A nanobody against a spore coat protein U/FanG domain

The surface this nanobody covers combines a loop rich in glycine, threonine and serine, a strand bearing proline and isoleucine, and the edges of neighbouring loops. It belongs to a spore coat protein U/FanG domain-containing protein from unclassified Betaproteobacteria, and the sequence may represent just one domain. All structures and effects here are computational predictions, with no experiment to confirm them.

Target: MIRYFTKAAFFVASTFASAAFSASCTVSAPTLNFGSYDPLSFTANDSSTNIVVTCSRTVTTGTENVSYSLSLSAGTGTFSARTMLRGATPLIYNLYTTALRDAASVWGDGTGGSITLSASLRPLNASFSTRTANHALYGRIAPRQDVPVGAYAASVVLTINY

Starting nanobody: QVQLQESGGGLVQAGGSLRLSCAASGSNFSDYVMGWYRQAPGKQRELVAVIAGEVTNYADSVKGRFTISRDNAKNTVYLQMDSLRPEDTAVYYCNARTLRGGYKSYWGQGTQVTVSS

Here is the predicted structure of the unmutated complex.
Amino acid sequence: MIRYFTKAAFFVASTFASAAFSASCTVSAPTLNFGSYDPLSFTANDSSTNIVVTCSRTVTTGTENVSYSLSLSAGTGTFSARTMLRGATPLIYNLYTTALRDAASVWGDGTGGSITLSASLRPLNASFSTRTANHALYGRIAPRQDVPVGAYAASVVLTINY
Amino acid sequence: QVQLQESGGGLVQAGGSLRLSCAASGSNFSDYVMGWYRQAPGKQRELVAVIAGEVTNYADSVKGRFTISRDNAKNTVYLQMDSLRPEDTAVYYCNARTLRGGYKSYWGQGTQVTVSS
Repeated sequence: MIRYFTKAAFFVASTFASAAFSASCTVSAPTLNFGSYDPLSFTANDSSTNIVVTCSRTVTTGTENVSYSLSLSAGTGTFSARTMLRGATPLIYNLYTTALRDAASVWGDGTGGSITLSASLRPLNASFSTRTANHALYGRIAPRQDVPVGAYAASVVLTINY
Repeated sequence: QVQLQESGGGLVQAGGSLRLSCAASGSNFSDYVMGWYRQAPGKQRELVAVIAGEVTNYADSVKGRFTISRDNAKNTVYLQMDSLRPEDTAVYYCNARTLRGGYKSYWGQGTQVTVSS
């Protein structure tokens, strides 16, 4: 279960050449399902989902350029070892910006060895007052964890900064 | 790799308290999911408490009586055990888990806790 934070970037400029420009961005709230976990498998349990970023201009004149970063909280673990929980029992997993799911691509907040994901949208203008972007979120549950049967769940905070 | 050494076990009367310590050698201690497990004679090892980052979780049988904490500067995790019962008698094991360099799980040698009625 992933929770969301959205911040709108606002500006105000008191210049003769420009008006206040602001865009409003939202992110979709994906669920990442890993399905069944076999503690006897030597193969990691991999899954992925898609995050959709949608930004809309809030003024009707000019062109707006939007760049943003996406960060994920550690949730109930660390960026080196996120946990899903069933009661007190942890199941170790992590979240990644790439399908390689390597240590260099741990998706977090830029601390603890993690990285954020940065992107730019194509300009917002009269013809395209709304733009979207898709960002794959890759997950991996580590193999060979001796854990009881049951449902394991995690919640992380997704933040967009623009 | 990491080596774990528990200490602080012993004999205590029911209702008493003990504090267990687990010293970890090696780097990156703050990245580990640390836990305490226990094994009573004839029983399987069971989870007592876990700490991951700043988040703590406890087995139902010890909630409100036991407190797990960590000191990253000292590479040490603690288990404060209050209101001890004879049913808490067991060998207590420290565990460290990480994904750094792939999944790894390390265990200490254990420390005996005996609670007399």

Residues are numbered sequentially along each chain, without an antibody numbering scheme. Every substitution is in the nanobody, and each variant is built on and compared with the incumbent, the best design so far.

1. V55->T, in CDR2, raises predicted affinity sharply. Both side chains rest against target T76, but threonine swaps a methyl for a hydroxyl, which may suit this polar loop better. Elsewhere, binder R97 gains a hydrogen bond to the backbone of target P90, while binder D31 and L99 give up some contacts. This variant becomes the incumbent.

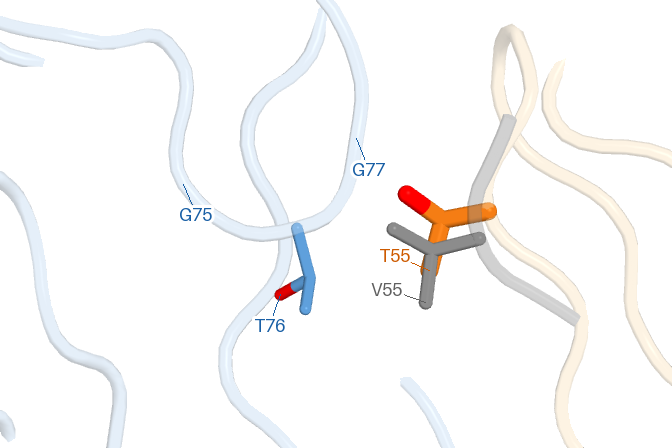
V55->T beside target G75, T76 and G77, with the old side chain in gray, the new one in orange and target residues in blue. The close-ups each come from a single predicted structure, whose polar contacts are dashed; the description keeps to bonds found in a majority of the models.

2. Y58->F leaves predicted binding essentially unchanged. This CDR2 position only grazes target A88 with either ring, so the tyrosine hydroxyl seems to add little. The incumbent stays.

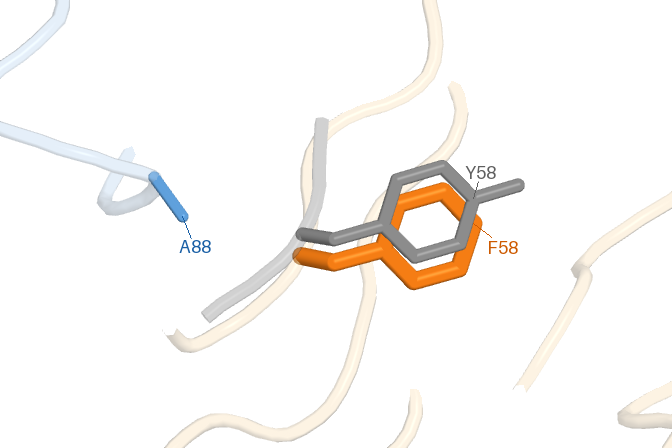
Y58->F near target A88.

3. With L99->K in CDR3, predicted affinity falls steeply, and the variant is dropped. Leucine lies against target A81 and I92, whereas the lysine variant cannot be placed reliably. Burying a charge against these nonpolar side chains is probably costly.

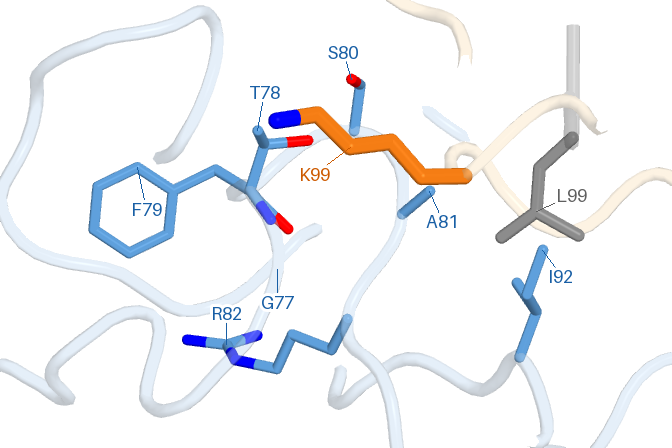
L99->K laid onto the earlier design's pose, with target residues G77 through R82 and I92.

4. D31->Y, in CDR1, is predicted to bind worse. Aspartate hydrogen-bonds to target S80; tyrosine leans on that serine instead and bonds to target T78 through its backbone. Binder L99 and R100 also gain contacts, so a small polar residue may simply fit this loop better than a ring. D31 stays.

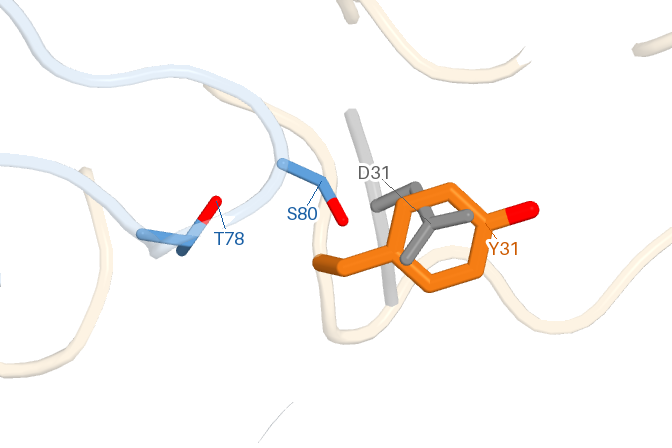
D31->Y beside target T78 and S80.

5. For V50->L in CDR2, predicted affinity is much lower. Both residues meet target P90, but with leucine, binder V33 shifts from target I92 to T83, binder L47 loses target T89, and binder D31 loses its bond to target S80. The longer side chain appears to disturb a close fit, and valine is kept.

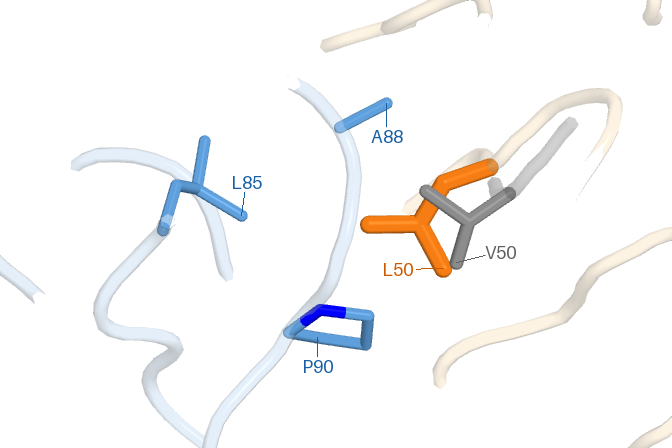
V50->L among target L85, A88 and P90.

6. Y103->D, in CDR3, greatly reduces predicted binding. The tyrosine sits against target A142 and Q145, and with aspartate the modelled arrangement becomes uncertain. A short, charged side chain presumably cannot replace the ring's broad surface. The incumbent stands.

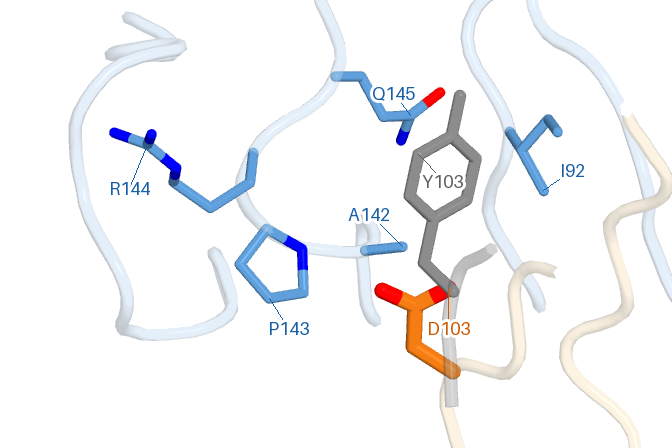
Y103->D near target I92 and A142 through Q145.

7. Predicted affinity falls with A59->L. Alanine and leucine alike only brush target A88 from this CDR2 position, so the contacts do not explain the loss. Alanine remains.

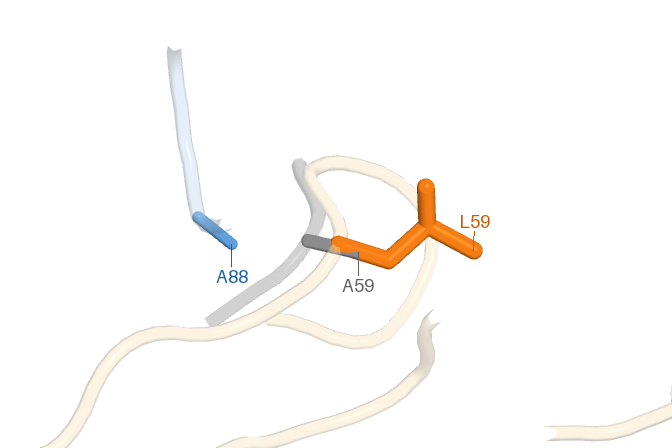
A59->L near target A88.

8. T98->I and L99->F together, both in CDR3, improve predicted binding. Isoleucine settles against target S80, where threonine had no consistent partner. Leucine touched target A81 and I92; phenylalanine spreads across target I92, Y93, N94, R140 and A142, and its backbone hydrogen-bonds to N94 and the backbone of S80. Binder R100 also gains a bond to target S80, though the bonds from binder D31 to S80 and R97 to P90 disappear. Fuller nonpolar coverage plausibly helps, but this variant cannot apportion the credit. Both substitutions enter the incumbent.

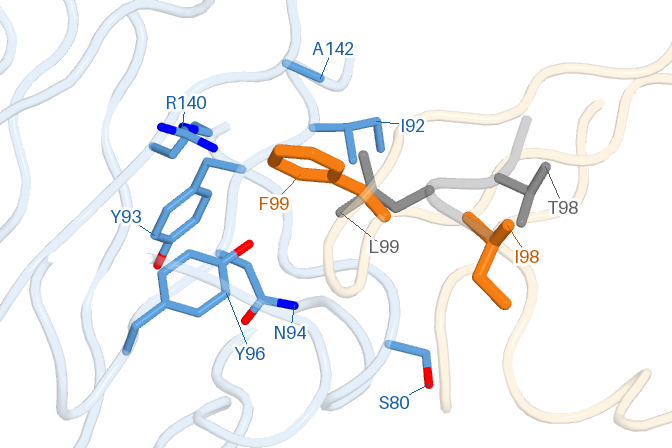
T98->I and L99->F with target S80, I92, Y93, N94, Y96, R140 and A142.

9. Pairing T55->I in CDR2 with R97->S in CDR3 lowers predicted affinity. Isoleucine makes only glancing contact with target T76, where threonine sat closely. Serine gives up arginine's contact with target I92 and just reaches target A81. Either loss could be responsible, and neither substitution is kept.

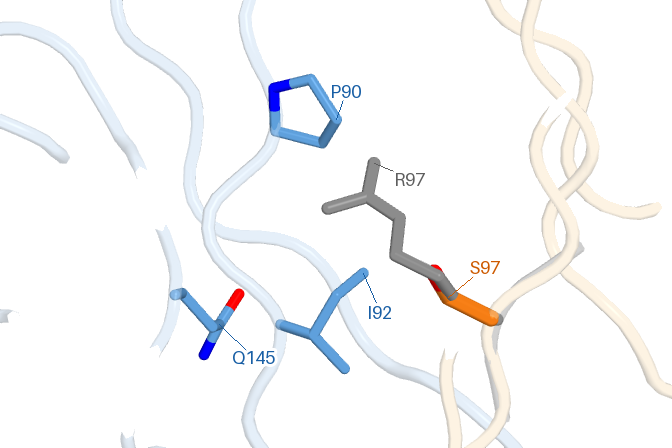
R97->S, one of the two substitutions, near target P90, I92 and Q145.

10. E54->G makes no appreciable difference to predicted affinity. Neither residue at this CDR2 position engages the target consistently, which fits a dispensable side chain. The incumbent keeps E54.

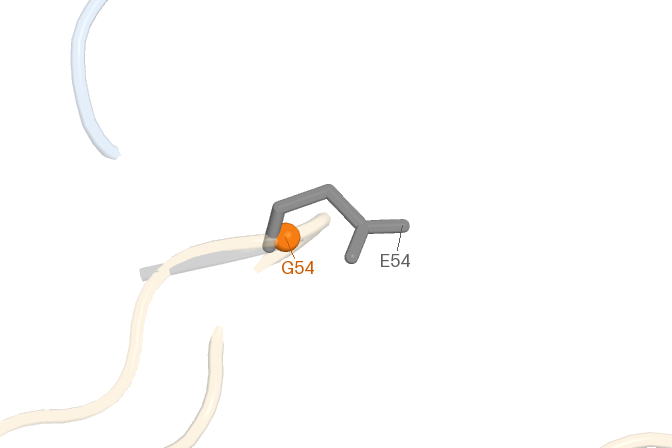
E54->G, with no target residue close enough to draw.

11. With F29->V in CDR1, predicted affinity rises. Neither side chain has a lasting contact with the target, and binder D31 and R100 actually lose some contacts. A smaller residue might let CDR1 settle differently, but the interface offers no direct explanation. This variant is the new incumbent.

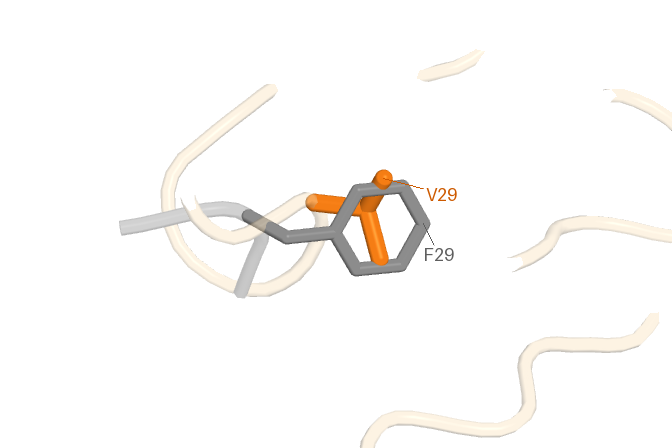
F29->V, with no target residue near enough to be shown.

12. I98->T, which restores the original CDR3 residue, is predicted to bind worse. Isoleucine's nonpolar contact with target S80 gives way to a hydrogen bond to that residue's backbone, and binder R100 gains bonds to the backbones of target S80 and G113. Since binder F99 is present in both designs, isoleucine has value of its own here, apparently more than the added hydrogen bonds. I98 stays.

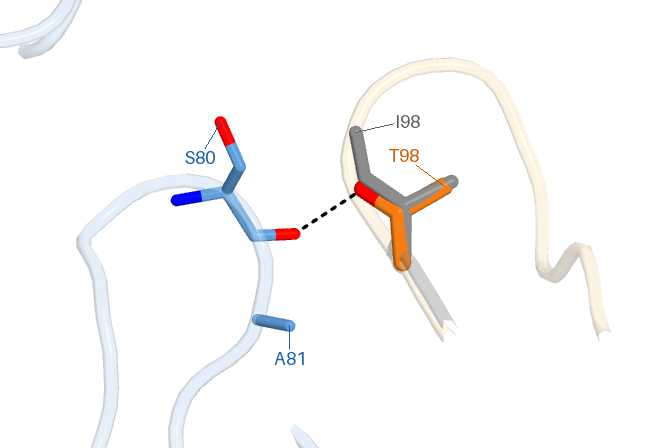
I98->T beside target S80 and A81.

13. Predicted binding is about the same after G53->Y in CDR2. Glycine skims target G77 and T78, while tyrosine lies against target A74, T78 and F79 and hydrogen-bonds to the F79 backbone. The larger footprint brings no net gain, perhaps because it costs the loop glycine's conformational freedom. The incumbent holds.

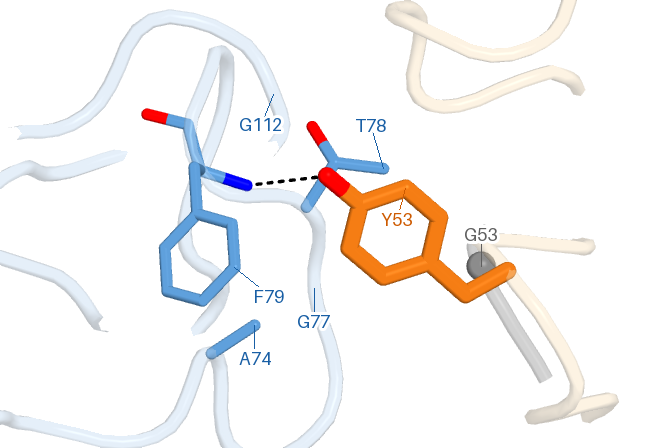
G53->Y with target A74, G77, T78, F79 and G112.

14. A52->Y, also in CDR2, makes predicted affinity fall a long way. Alanine fits against target G77, and tyrosine extends to target T76 and T83 as well. However, binder T55 loses target T76, binder V33 loses target A81, and binder D31 loses its backbone bond to target T78. The ring seems to wedge its neighbours away, so alanine is retained.

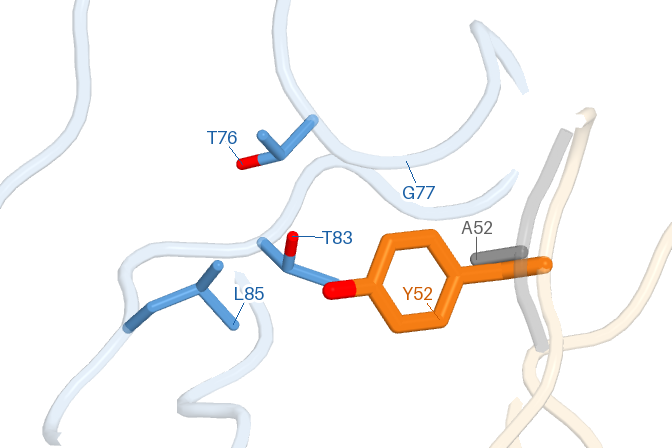
A52->Y among target T76, G77, T83 and L85.

15. Y103->R is predicted to bind far worse and is set aside. In this incumbent the CDR3 tyrosine spans target I92, A142 and Q145, whereas arginine keeps only A142. With both an acid and a base faring badly, the position probably needs the uncharged aromatic surface.

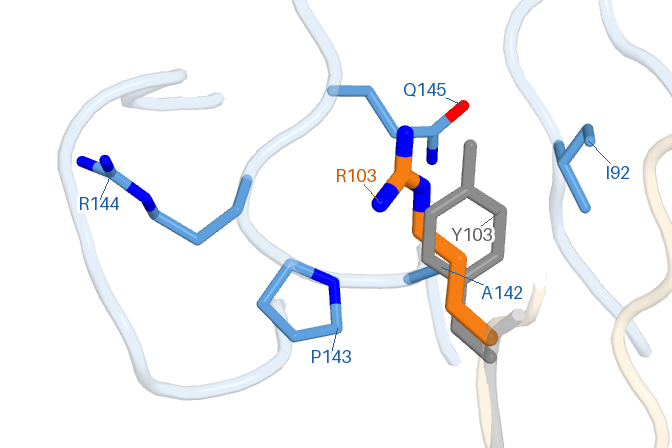
Y103->R near target I92 and A142 through Q145.

16. When I98->P and R100->N are combined in CDR3, predicted binding is severely reduced. In the incumbent, both positions contact target S80, and R100 also touches target A103 and hydrogen-bonds to target S80, Y96 and G112. The variant has no dependable modelled placement. Proline may distort the loop, or asparagine may lack the reach; the effects cannot be separated, and neither substitution is carried forward.

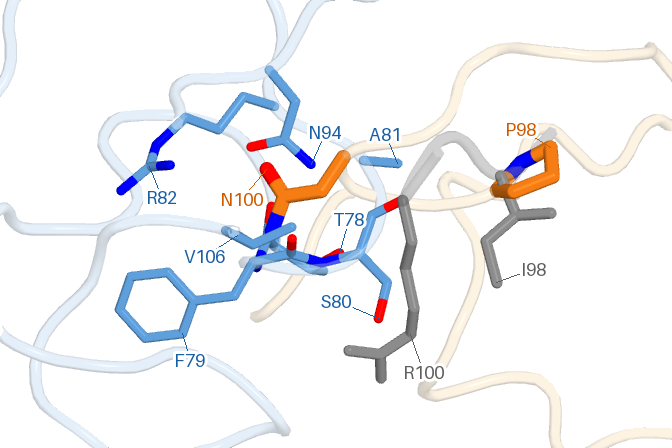
I98->P and R100->N laid onto the earlier design's pose, with target T78 through R82, N94 and V106.

17. R100->K leaves predicted affinity roughly level. Like arginine, lysine lies along target S80 and A103 and bonds to target Y96 through its backbone, but it lacks the hydrogen bonds to target S80 and G112. Those bonds therefore look less important than the features the two residues share. The incumbent keeps arginine.

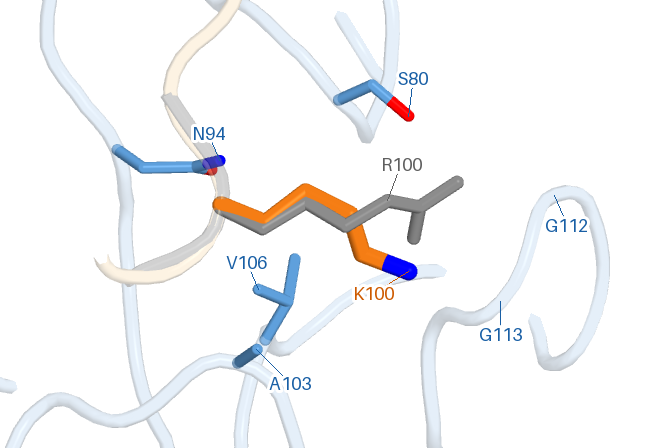
R100->K with target S80, N94, A103, V106, G112 and G113.

The best design overall is variant 11, carrying F29->V, V55->T, T98->I and L99->F. Its modelled interface is confident, and it is predicted to bind far better than the starting nanobody.

Final nanobody: QVQLQESGGGLVQAGGSLRLSCAASGSNVSDYVMGWYRQAPGKQRELVAVIAGETTNYADSVKGRFTISRDNAKNTVYLQMDSLRPEDTAVYYCNARIFRGGYKSYWGQGTQVTVSS

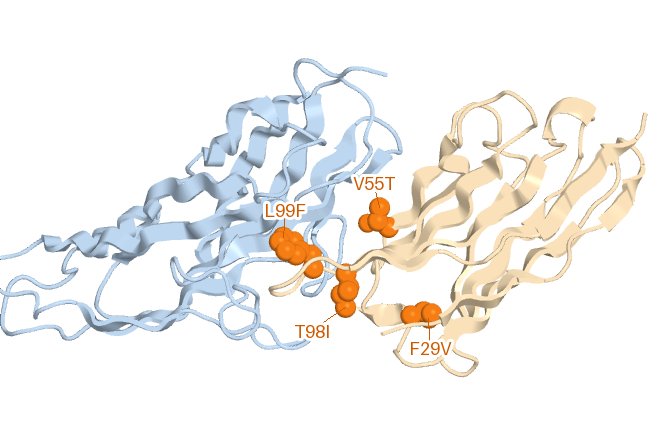
The whole final complex, with the target in pale blue, the nanobody in pale orange and side chains that differ from the start as orange spheres.

The predictions favor a CDR3 that covers the target's S80 and I92 region with nonpolar surface. That means isoleucine at binder position 98, phenylalanine at 99 (tested only alongside I98), and tyrosine at 103 reaching target A142 and Q145. Binder position 100 accepts either long basic side chain, and R97 is worth keeping against target I92, although it was never changed alone.

Elsewhere in the nanobody, the predictions favor compact residues: valine at 50 against target P90, alanine at 52 against target G77, threonine at 55 against target T76, and aspartate over tyrosine at 31. Valine at 29 and alanine at 59 are preferred for reasons the contacts do not reveal, while positions 53, 54 and 58 tolerate the substitutions tried. The main things to avoid are charge at 99 or 103, extra bulk at 50 or 52, and proline at 98 combined with asparagine at 100. Against this target, additional contacts do not by themselves mean higher predicted affinity.